Edits to an antibody Fv against a Thermomonas STAS/SEC14 domain protein

The target is a STAS/SEC14 domain-containing protein from Thermomonas, or possibly one domain of it. Its site spans a strand surface bearing aromatic side chains, neighbouring loops rich in aspartate, and the edge of a helix.

Target sequence: MSNTRVVNGPDFKVCYEDEPGYLRAYVFDGTDSVDTSIAMWRMLAAEGAAVGATKMLILEDLVSTVGLEDLGKVIDGIEAAGMGRFRSAFVELRDDIQGSELGEIMLQERGITIRIFSNENEARHWLLYGS

Starting Fv: VH: QVQLVQSGAEVKKPGSSVKVSCKASGGSLSTAAFSWVRQAPGQGLEYLGWIRFFVGSAKYNEKFKGRVTITADKSTSTAYMELSSLRSEDTAVYYCARTSGDARLGYPMAYWGQGTMVTVSS VL: DVVMTQSPLSLPVTLGQPASISCRSSQSIVNGNGNTKLYWFQQRPGQSPRRLIYKASNRDSGVPDRFSGSGSGTDFTLKISRVEAEDVGVYYCMQDLNDRITFGQGTKLEIK

A model of the two together, with the target as the first chain:
């Protein structure tokens, strides 16, 4: 049975839903900065571990302020959060993501599987059924 | 295809409230955001606020904060806008609009309702 | 709040001729990841608004290619390469930087 809950971050909220085969996290009501992004990834990793998830679908609906020059800091934060233990699909709902291909490569080099999509249906399909 | 159908025209007295509905069909609502915009006769467009439909989180234009309430009912796929303490200056067509439900990010006001005329007169 | 100023406010055009509408913002409307938060809308007489352009230059599906958007920073332009009778109406620019939406005053396009 799906368990829906909203948890506060320092400058955003996350709505988690336990779906068959993955944890769905909808991040909203805040601003995406380097510090906010790192805090978000730490929360996501902690929740995933707490519910025993192996797959995560993450939807980001935040006001964006993170640019290409900060990509390395965000990638380091994702690694430090422990996201390597999950297969994750990430959907950016507000804007095109600069450097998404580079970010995926940098994560892959660290053994972290996170792919970036422009819509939830494609993300879910890859998450559950993609190779 | 996405369609937004709004409730019918209203005639109201000053000091009362109005609640306009916007029923959505087609497209996904799980990541949709709905905006409310009004247009007084012969005037331009004025933004009132918006809501993230699925989680029910709303934000408001500060000019209207305290008088406007935006809500969503997931069971009927309907967004609502309620404006209280009505004045003659609130006479306008009220529109709902929503983000795209397709693969290309949630940019605002991709689809629009037909509008609801609200007339405030004594 | 970001003020959006359109010019001209009234634009009479001969059928088949080009039209150009200017929109200026009181400050940059480019967000931190480089996306320009500028949109154009058309409102035909008696109809609801219709989005034409998102992110300054991207045409929405079903919008004729005679419509184009351009500009950056604070100065933006909507162009119609060849005005048709169905293009009569009011055109609005809009910005949504930091979720604080504001519209321009509108430009009324009329056929001479």
């Amino acid at each position: 049975m799906s368990n829906t809950r909203v948890v506060n971050g320092p400058d955003f909220k996350v709505c988690y839903e336990d779906e068959p085969g993955y944890l769905r996290a909808y991040v909203f009501d805040g601003t995406d900065s380097v510090d906010t992004s790192i805090a978000m990834w730490r929360m996501l990793a902690a929740e995933g571990a707490a519910v025993g998830a192996t797959k995560m679908l993450i939807l980001e609906d935040l006001v964006s302020t993170v640019g290409l020059e900060d990509l390395g800091k965000v990638i380091d934060g994702i690694e430090a959060a422990g996201m390597g233990r999950f297969r994750s699909a990430f959907v950016e709902l507000r804007d095109d993501i600069q450097g998404s291909e580079l970010g995926e490569i940098m994560l892959q080099e660290r053994g972290i599987t996170i792919r970036i999509f422009s819509n939830e249906n494609e993300a879910r399909h890859w998450l559950l059924y993609g190779s | 295809q996405v369609q937004l159908v709004q409730s019918g025209a209203e005639v109201k007295k000053p000091g009362s409230s109005v609640k306009v509905s916007c029923k959505a069909s087609g497209g996904s609502l799980s990541t949709a955001a709905f905006s409310w915009v009004r247009q007084a006769p012969g005037q331009g467009l004025e933004y009132l606020g918006w809501i993230r439909f699925f989680v029910g989180s709303a934000k408001y234009n500060e000019k209207f904060k305290g008088r406007v309430t935006i809500t969503a009912d997931k069971s009927t796929s309907t967004a609502y806008m309620e404006l209280s303490s009505l004045r003659s200056e609130d006479t306008a067509v009220y529109y709902c609009a929503r983000t795209s439900g397709d693969a290309r990010l949630g940019y605002p006001m991709a689809y629009w309702g037909q509008g609801t005329m609200v007339t405030v007169s004594s | 709040d970001v003020v959006m100023t359109q010019s001209p406010l009234s634009l009479p055009v001969t059928l088949g001729q080009p039209a150009s509408i200017s929109c200026r913002s009181s400050q940059s409307i480019v967000n931190g990841n480089g996306n320009t938060k500028l949109y154009w809308f058309q409102q035909r007489p008696g109809q609801s608004p219709r989005r034409l352009i998102y992110k300054a230059s991207n045409r929405d599906s079903g919008v004729p290619d005679r419509f184009s958007g351009s500009g950056s920073g604070t100065d933006f332009t909507l162009k119609i390469s060849r005005v048709e009778a169905e293009d009569v109406g009011v055109y609005y620019c809009m910005q949504d930087l930091n979720d604080r939406i504001t519209f321009g005053q509108g430009t009324k396009l009329e056929i001479k």

Residues are numbered sequentially along each chain, not by an antibody convention. All structures and binding effects described here are computed predictions, not experimental measurements.

At the start, heavy-chain CDR-H2 rests on the target's strands, while light-chain residues form salt bridges with target Arg94, Asp95 and Asp96. Each variant is made from, and compared with, the best design so far, called the reference.

1. Heavy-chain Val55→Gln + light-chain Asn98→Trp is predicted to weaken binding greatly. In the reference, Val55 of CDR-H2 lies against target Cys15, Tyr26 and Phe28, and Asn98 of CDR-L3 grazes target Val63. The variant cannot be placed reliably, so its contacts are unknown. A polar amide may suit the hydrophobic patch poorly, but the bulky tryptophan could also be responsible.

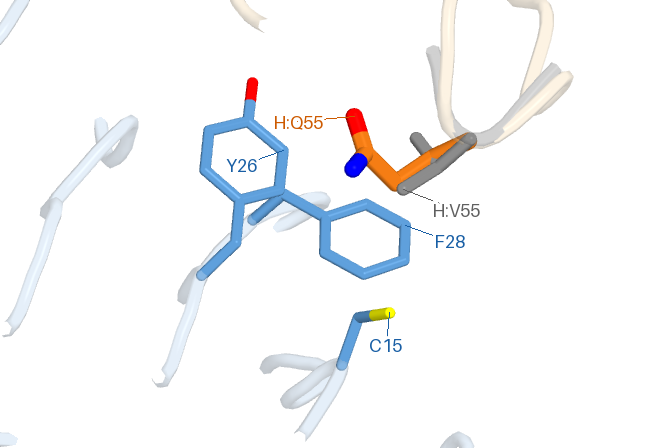
Heavy-chain Val55→Gln beside target Cys15, Tyr26 and Phe28, with the old side chain gray, the new one orange and target residues blue. In every panel, a dashed line is a polar contact in that particular model; the description keeps to bonds found in a majority of the models.

2. Heavy-chain Phe54→Tyr + Leu105→Glu is far superior by the score and becomes the reference. Tyr54 in CDR-H2 keeps the packing against target Glu17 and adds a hydrogen bond, as suits a hydroxyl beside a carboxylate. In CDR-H3, Leu105 lay against target Leu93, whereas Glu105 has no stable partner. Heavy-chain Ser57 also replaces Lys59 as a partner of target Asp29. The tyrosine's bond is a plausible contributor, though the edits are not separated.

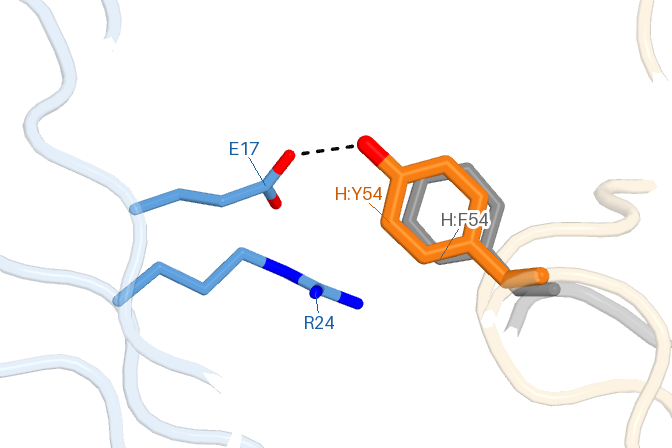
Heavy-chain Phe54→Tyr with target Glu17 and Arg24.

3. Heavy-chain Tyr107→Trp + light-chain Lys37→Arg is expected to enhance affinity, and both edits are carried forward. Position 107 in CDR-H3 gives up its hydrogen bond and packing with target Asp61 but stays against target Arg94. Arg37 in CDR-L1 preserves the salt bridge to target Asp95 and adds a hydrogen bond to the Arg94 backbone. The broader ring, the extra donors of arginine, or both may hold this loop better.

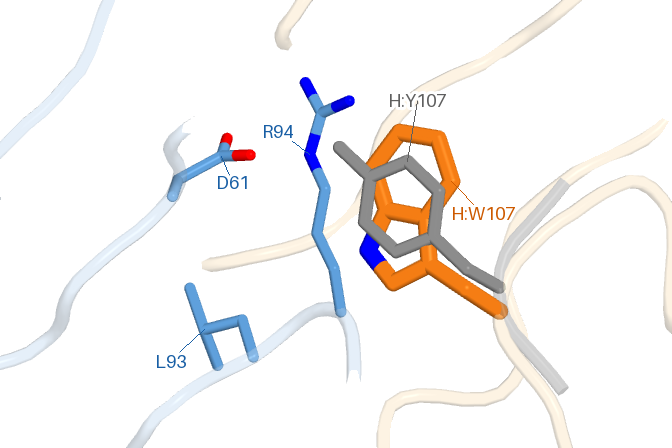
Heavy-chain Tyr107→Trp with target Asp61, Leu93 and Arg94.

4. With heavy-chain Trp107→Tyr + light-chain Leu97→Phe, the modelled interface deteriorates. The tyrosine hydrogen-bonds to target Asp95 instead of lying against target Arg94, and heavy-chain Asp102 loses its hydrogen bonds to target Ser118 and Asn119. Position 97 in CDR-L3 makes no lasting contact in either form, which suggests, without proving, that removing the tryptophan is the cost.

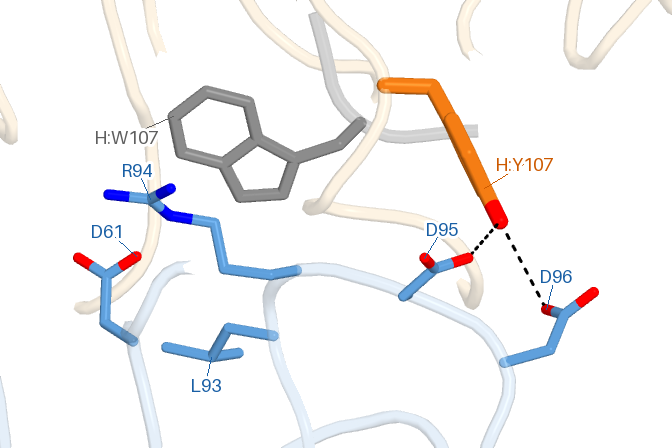
Heavy-chain Trp107→Tyr with target Asp61 and Leu93 through Asp96.

5. Heavy-chain Val55→Ile + light-chain Asn31→Gln is predicted to be harmless but no real gain, so the reference stands. Ile55 retains target Tyr26 and Phe28 but not Cys15. Gln31 in CDR-L1 keeps the hydrogen bond to target Asp95 and also reaches target Val63 and the Ser64 backbone. Some packing on Phe28 and Asp95 is lost elsewhere, so gains and losses may cancel.

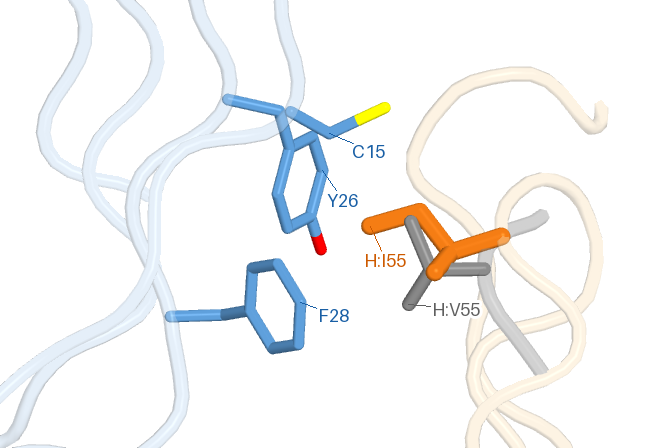
Heavy-chain Val55→Ile with target Cys15, Tyr26 and Phe28.

6. Heavy-chain Trp107→Asn + light-chain Asn35→Lys is expected to reduce affinity sharply. Lys35 in CDR-L1 remains against target Asp95 and gains a salt bridge to target Asp96. The small Asn107, however, only brushes target Leu93 and Arg94, and heavy-chain Asp102 releases target Ser118. The new charge pair apparently cannot replace the lost packing.

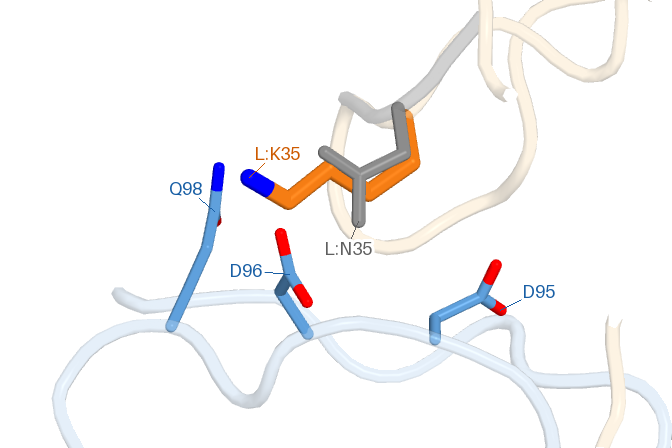
Light-chain Asn35→Lys with target Asp95, Asp96 and Gln98.

7. Heavy-chain Ser30→Asn + Ala103→Leu is far inferior by the score. Ser30 in CDR-H1 hydrogen-bonds to target Glu120, which Asn30 merely skims. Ala103 in CDR-H3 fits against target Asp95 and Ser118 and pairs backbone to backbone with the latter, while Leu103 keeps only marginal contact with Ser118. Both sites may favor small residues that allow a close approach.

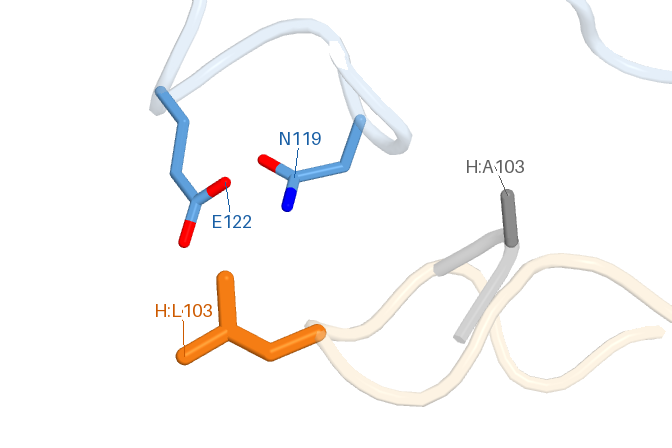
Heavy-chain Ala103→Leu with target Asn119 and Glu122, the reference binder superimposed on the variant's pose.

8. Heavy-chain Arg52→Phe + Val55→Trp is predicted to be very harmful. Phe52 in CDR-H2 touches target Phe28 and Asp29 but cannot reproduce the arginine's salt bridges to target Asp29 and Asp61. Trp55 covers the same patch as valine and extends to target Thr4, while neighbouring heavy-chain Tyr54 loses target Glu17. Lost charge pairing and crowding are both plausible causes.

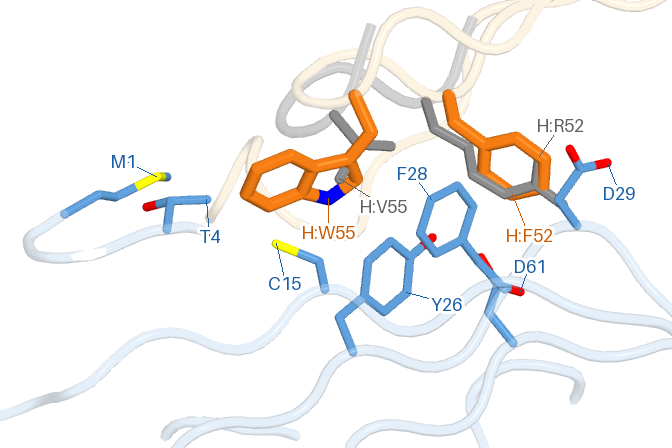
Heavy-chain Arg52→Phe + Val55→Trp with target residues including Thr4, Cys15, Tyr26, Phe28, Asp29 and Asp61.

9. Heavy-chain Val55→Ile + Ala103→Lys is predicted to weaken binding. Ile55 here preserves the valine's contacts, and Lys103 keeps those of alanine while reaching target Asp96. Heavy-chain Asp102, however, loses its hydrogen bond to target Ser118 and sits near the like-charged target Glu122. Since Ile55 is tolerated in variant 5, the lysine is the likelier cause, perhaps by displacing its neighbour.

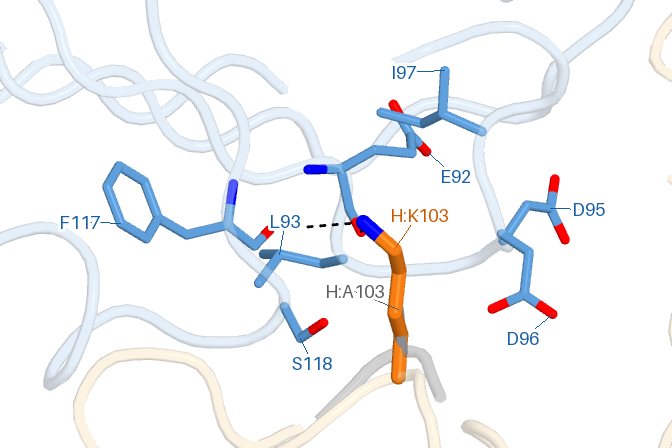
Heavy-chain Ala103→Lys with target residues including Asp95, Asp96 and Ser118.

10. Heavy-chain Trp107→Phe + light-chain Arg37→Ser is inferior by the score. Phe107 still meets target Arg94 and also touches Asp95 and Asp96. Ser37, short and neutral, forfeits both the salt bridge to target Asp95 and the bond to the Arg94 backbone. Heavy-chain Asp102 again leaves target Ser118. These polar losses may outweigh the added packing.

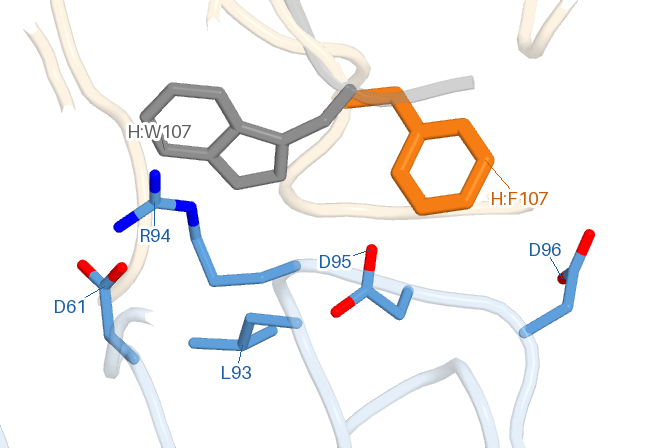
Heavy-chain Trp107→Phe with target Asp61 and Leu93 through Asp96.

11. With heavy-chain Ala33→Thr + light-chain Leu97→Phe, the modelled interface improves, and the variant becomes the reference. Ala33 in CDR-H1 has no stable contact and Thr33 only just reaches target Asp61, while position 97 still has no steady partner. Elsewhere, heavy-chain Ser30 gains a hydrogen bond to target Arg24 and light-chain Lys55 one to the target Arg94 backbone, but other contacts lapse. The edited residues' own contacts do not explain the gain.

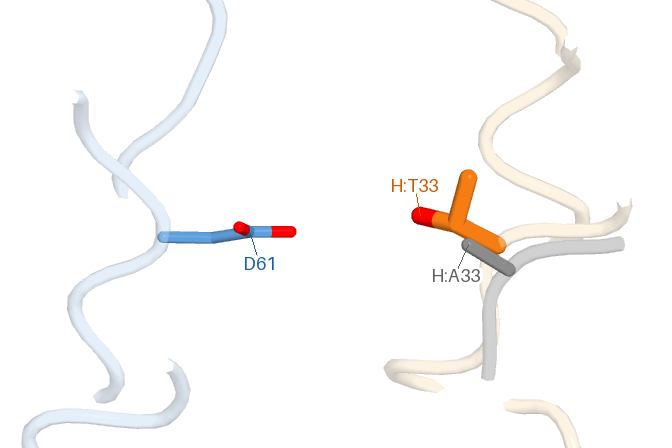
Heavy-chain Ala33→Thr with target Asp61.

12. Heavy-chain Ser28→Lys + Asp102→Asn is expected to reduce affinity substantially. Position 28 in CDR-H1 trades a glancing contact with target Glu120 for a salt bridge to target Glu101, and heavy-chain Ser30 loses its bond to Glu120. Asp102 in CDR-H3 packs and hydrogen-bonds with target Ser118 and Asn119, but Asn102 holds neither. The two side chains are similar in size, so the carboxylate itself may matter.

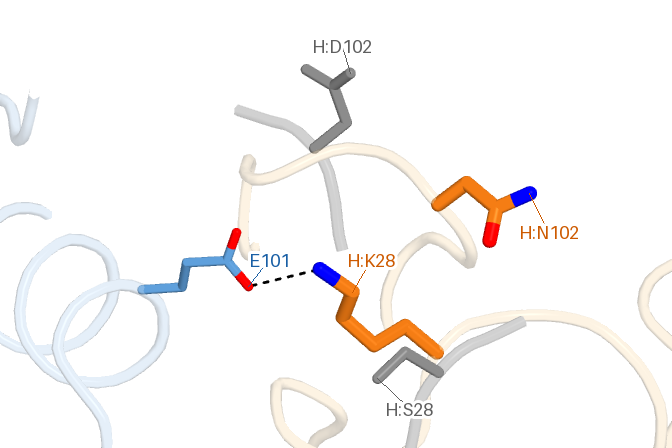
Heavy-chain Ser28→Lys + Asp102→Asn with target Glu101, the reference binder superimposed on the variant's pose.

13. Heavy-chain Thr31→Gln + Asp102→Thr is predicted to be severely harmful. In the reference, Thr31 of CDR-H1 rests against target Tyr26 and Leu93, and Asp102 holds target Ser118 and Asn119. No dependable pose emerges for the variant, so disruption of either contact remains an inference.

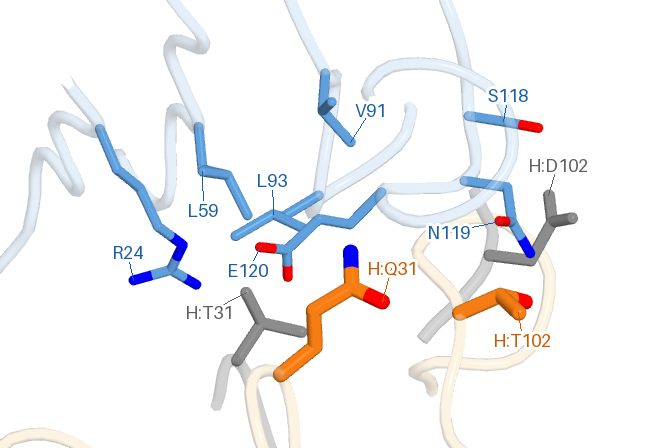
Heavy-chain Thr31→Gln + Asp102→Thr with target residues including Arg24, Leu93, Ser118 and Asn119.

14. With heavy-chain Ala103→Phe + light-chain Gly32→Tyr, the modelled interface deteriorates markedly. Phe103 loses the alanine's packing on target Asp95 and backbone bond to target Ser118. In CDR-L1, Gly32 skims target Ser64 through Gly67, whereas Tyr32 leans on Thr65. The Fv shifts and heavy-chain Asp102 parts from Ser118, suggesting that one or both rings lack room.

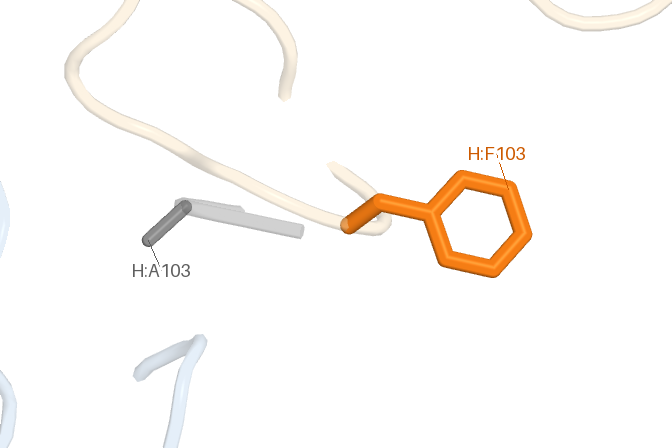
Heavy-chain Ala103→Phe, the reference binder superimposed on the variant's pose, with no target residue near enough to draw.

15. Heavy-chain Asp102→Thr + light-chain Lys55→Tyr is predicted to weaken binding greatly. In place of the aspartate's hold on target Ser118 and Asn119, Thr102 bonds only to the Ser118 backbone, and heavy-chain Ala103 loses its own bond there. Tyr55 in CDR-L2 keeps the bond to the target Arg94 backbone but not the salt bridge to target Asp95. Other light-chain contacts with Asp95 rearrange, apparently without compensating for the lost charges.

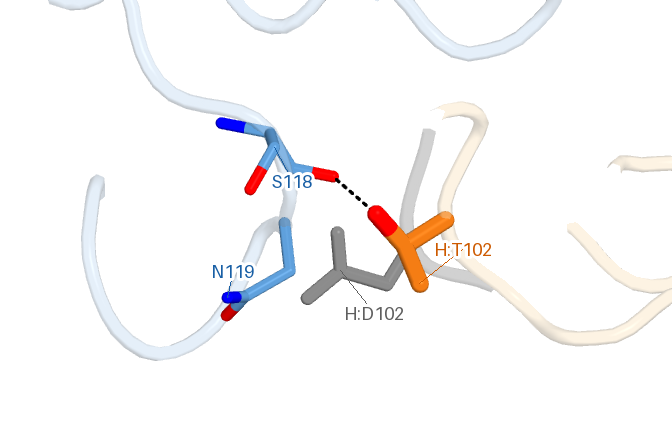
Heavy-chain Asp102→Thr with target Ser118 and Asn119.

16. Heavy-chain Ala58→Pro + Glu105→Tyr is much inferior by the score. Position 58 in CDR-H2 has no steady contact before or after. Tyr105, unlike the glutamate, settles against target Asp96 and Ser118, but heavy-chain Asp102 loses its bonds to target Ser118 and Asn119. The ring may compete for that surface, or the proline may strain CDR-H2.

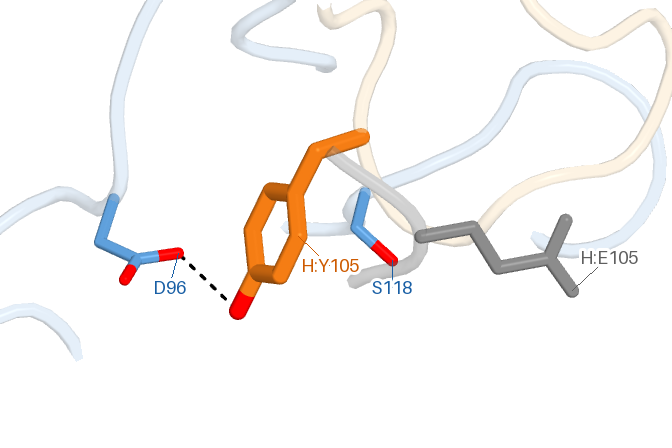
Heavy-chain Glu105→Tyr with target Asp96 and Ser118, the reference binder superimposed on the variant's pose.

The best design overall is variant 11, which is far superior to the start by the score and has a confidently predicted interface. It carries heavy-chain Ala33→Thr + Phe54→Tyr + Leu105→Glu + Tyr107→Trp and light-chain Lys37→Arg + Leu97→Phe.

Final Fv: VH: QVQLVQSGAEVKKPGSSVKVSCKASGGSLSTATFSWVRQAPGQGLEYLGWIRFYVGSAKYNEKFKGRVTITADKSTSTAYMELSSLRSEDTAVYYCARTSGDAREGWPMAYWGQGTMVTVSS VL: DVVMTQSPLSLPVTLGQPASISCRSSQSIVNGNGNTRLYWFQQRPGQSPRRLIYKASNRDSGVPDRFSGSGSGTDFTLKISRVEAEDVGVYYCMQDFNDRITFGQGTKLEIK

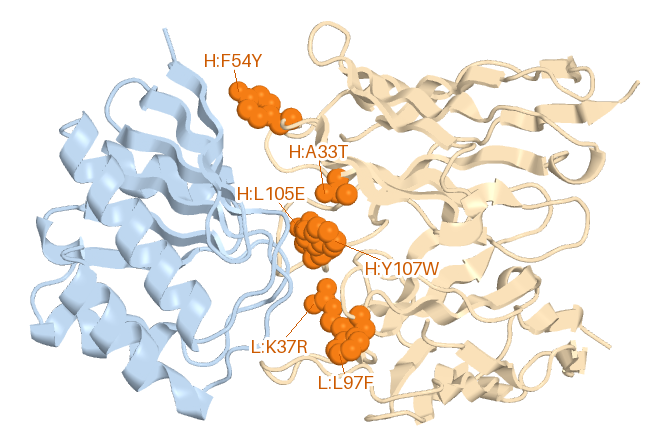
The whole final complex, with the target pale blue, the binder pale orange and side chains that differ from the start as orange spheres.

The predictions favor a binder that holds three parts of this target at once, although paired edits make each single-position preference an inference. On the strands and adjoining loops, they favor a modest aliphatic residue at heavy-chain 55 against target Cys15, Tyr26 and Phe28. Beside it they favor heavy-chain Tyr54 as a donor to target Glu17, and heavy-chain Arg52 to pair with target Asp29 and Asp61.

Along the target loop from Leu93 to Asp95, they favor a large aromatic residue, tryptophan, at heavy-chain 107. They also favor positive side chains at light-chain 37 and 55 facing target Asp95. Light-chain Asp99 pairs with target Arg94 but is untested.

Around target Ser118 to Glu120, they favor aspartate at heavy-chain 102, a small alanine at heavy-chain 103 and a short hydroxyl side chain at heavy-chain 30. Loss of contact between Asp102 and Ser118 recurs in most inferior variants, even when the edits lie elsewhere. The predictions disfavor neutralizing the interface's charged residues, adding bulk at heavy-chain 103, placing a polar or very large residue at heavy-chain 55, and gaining new contacts at the expense of these anchors.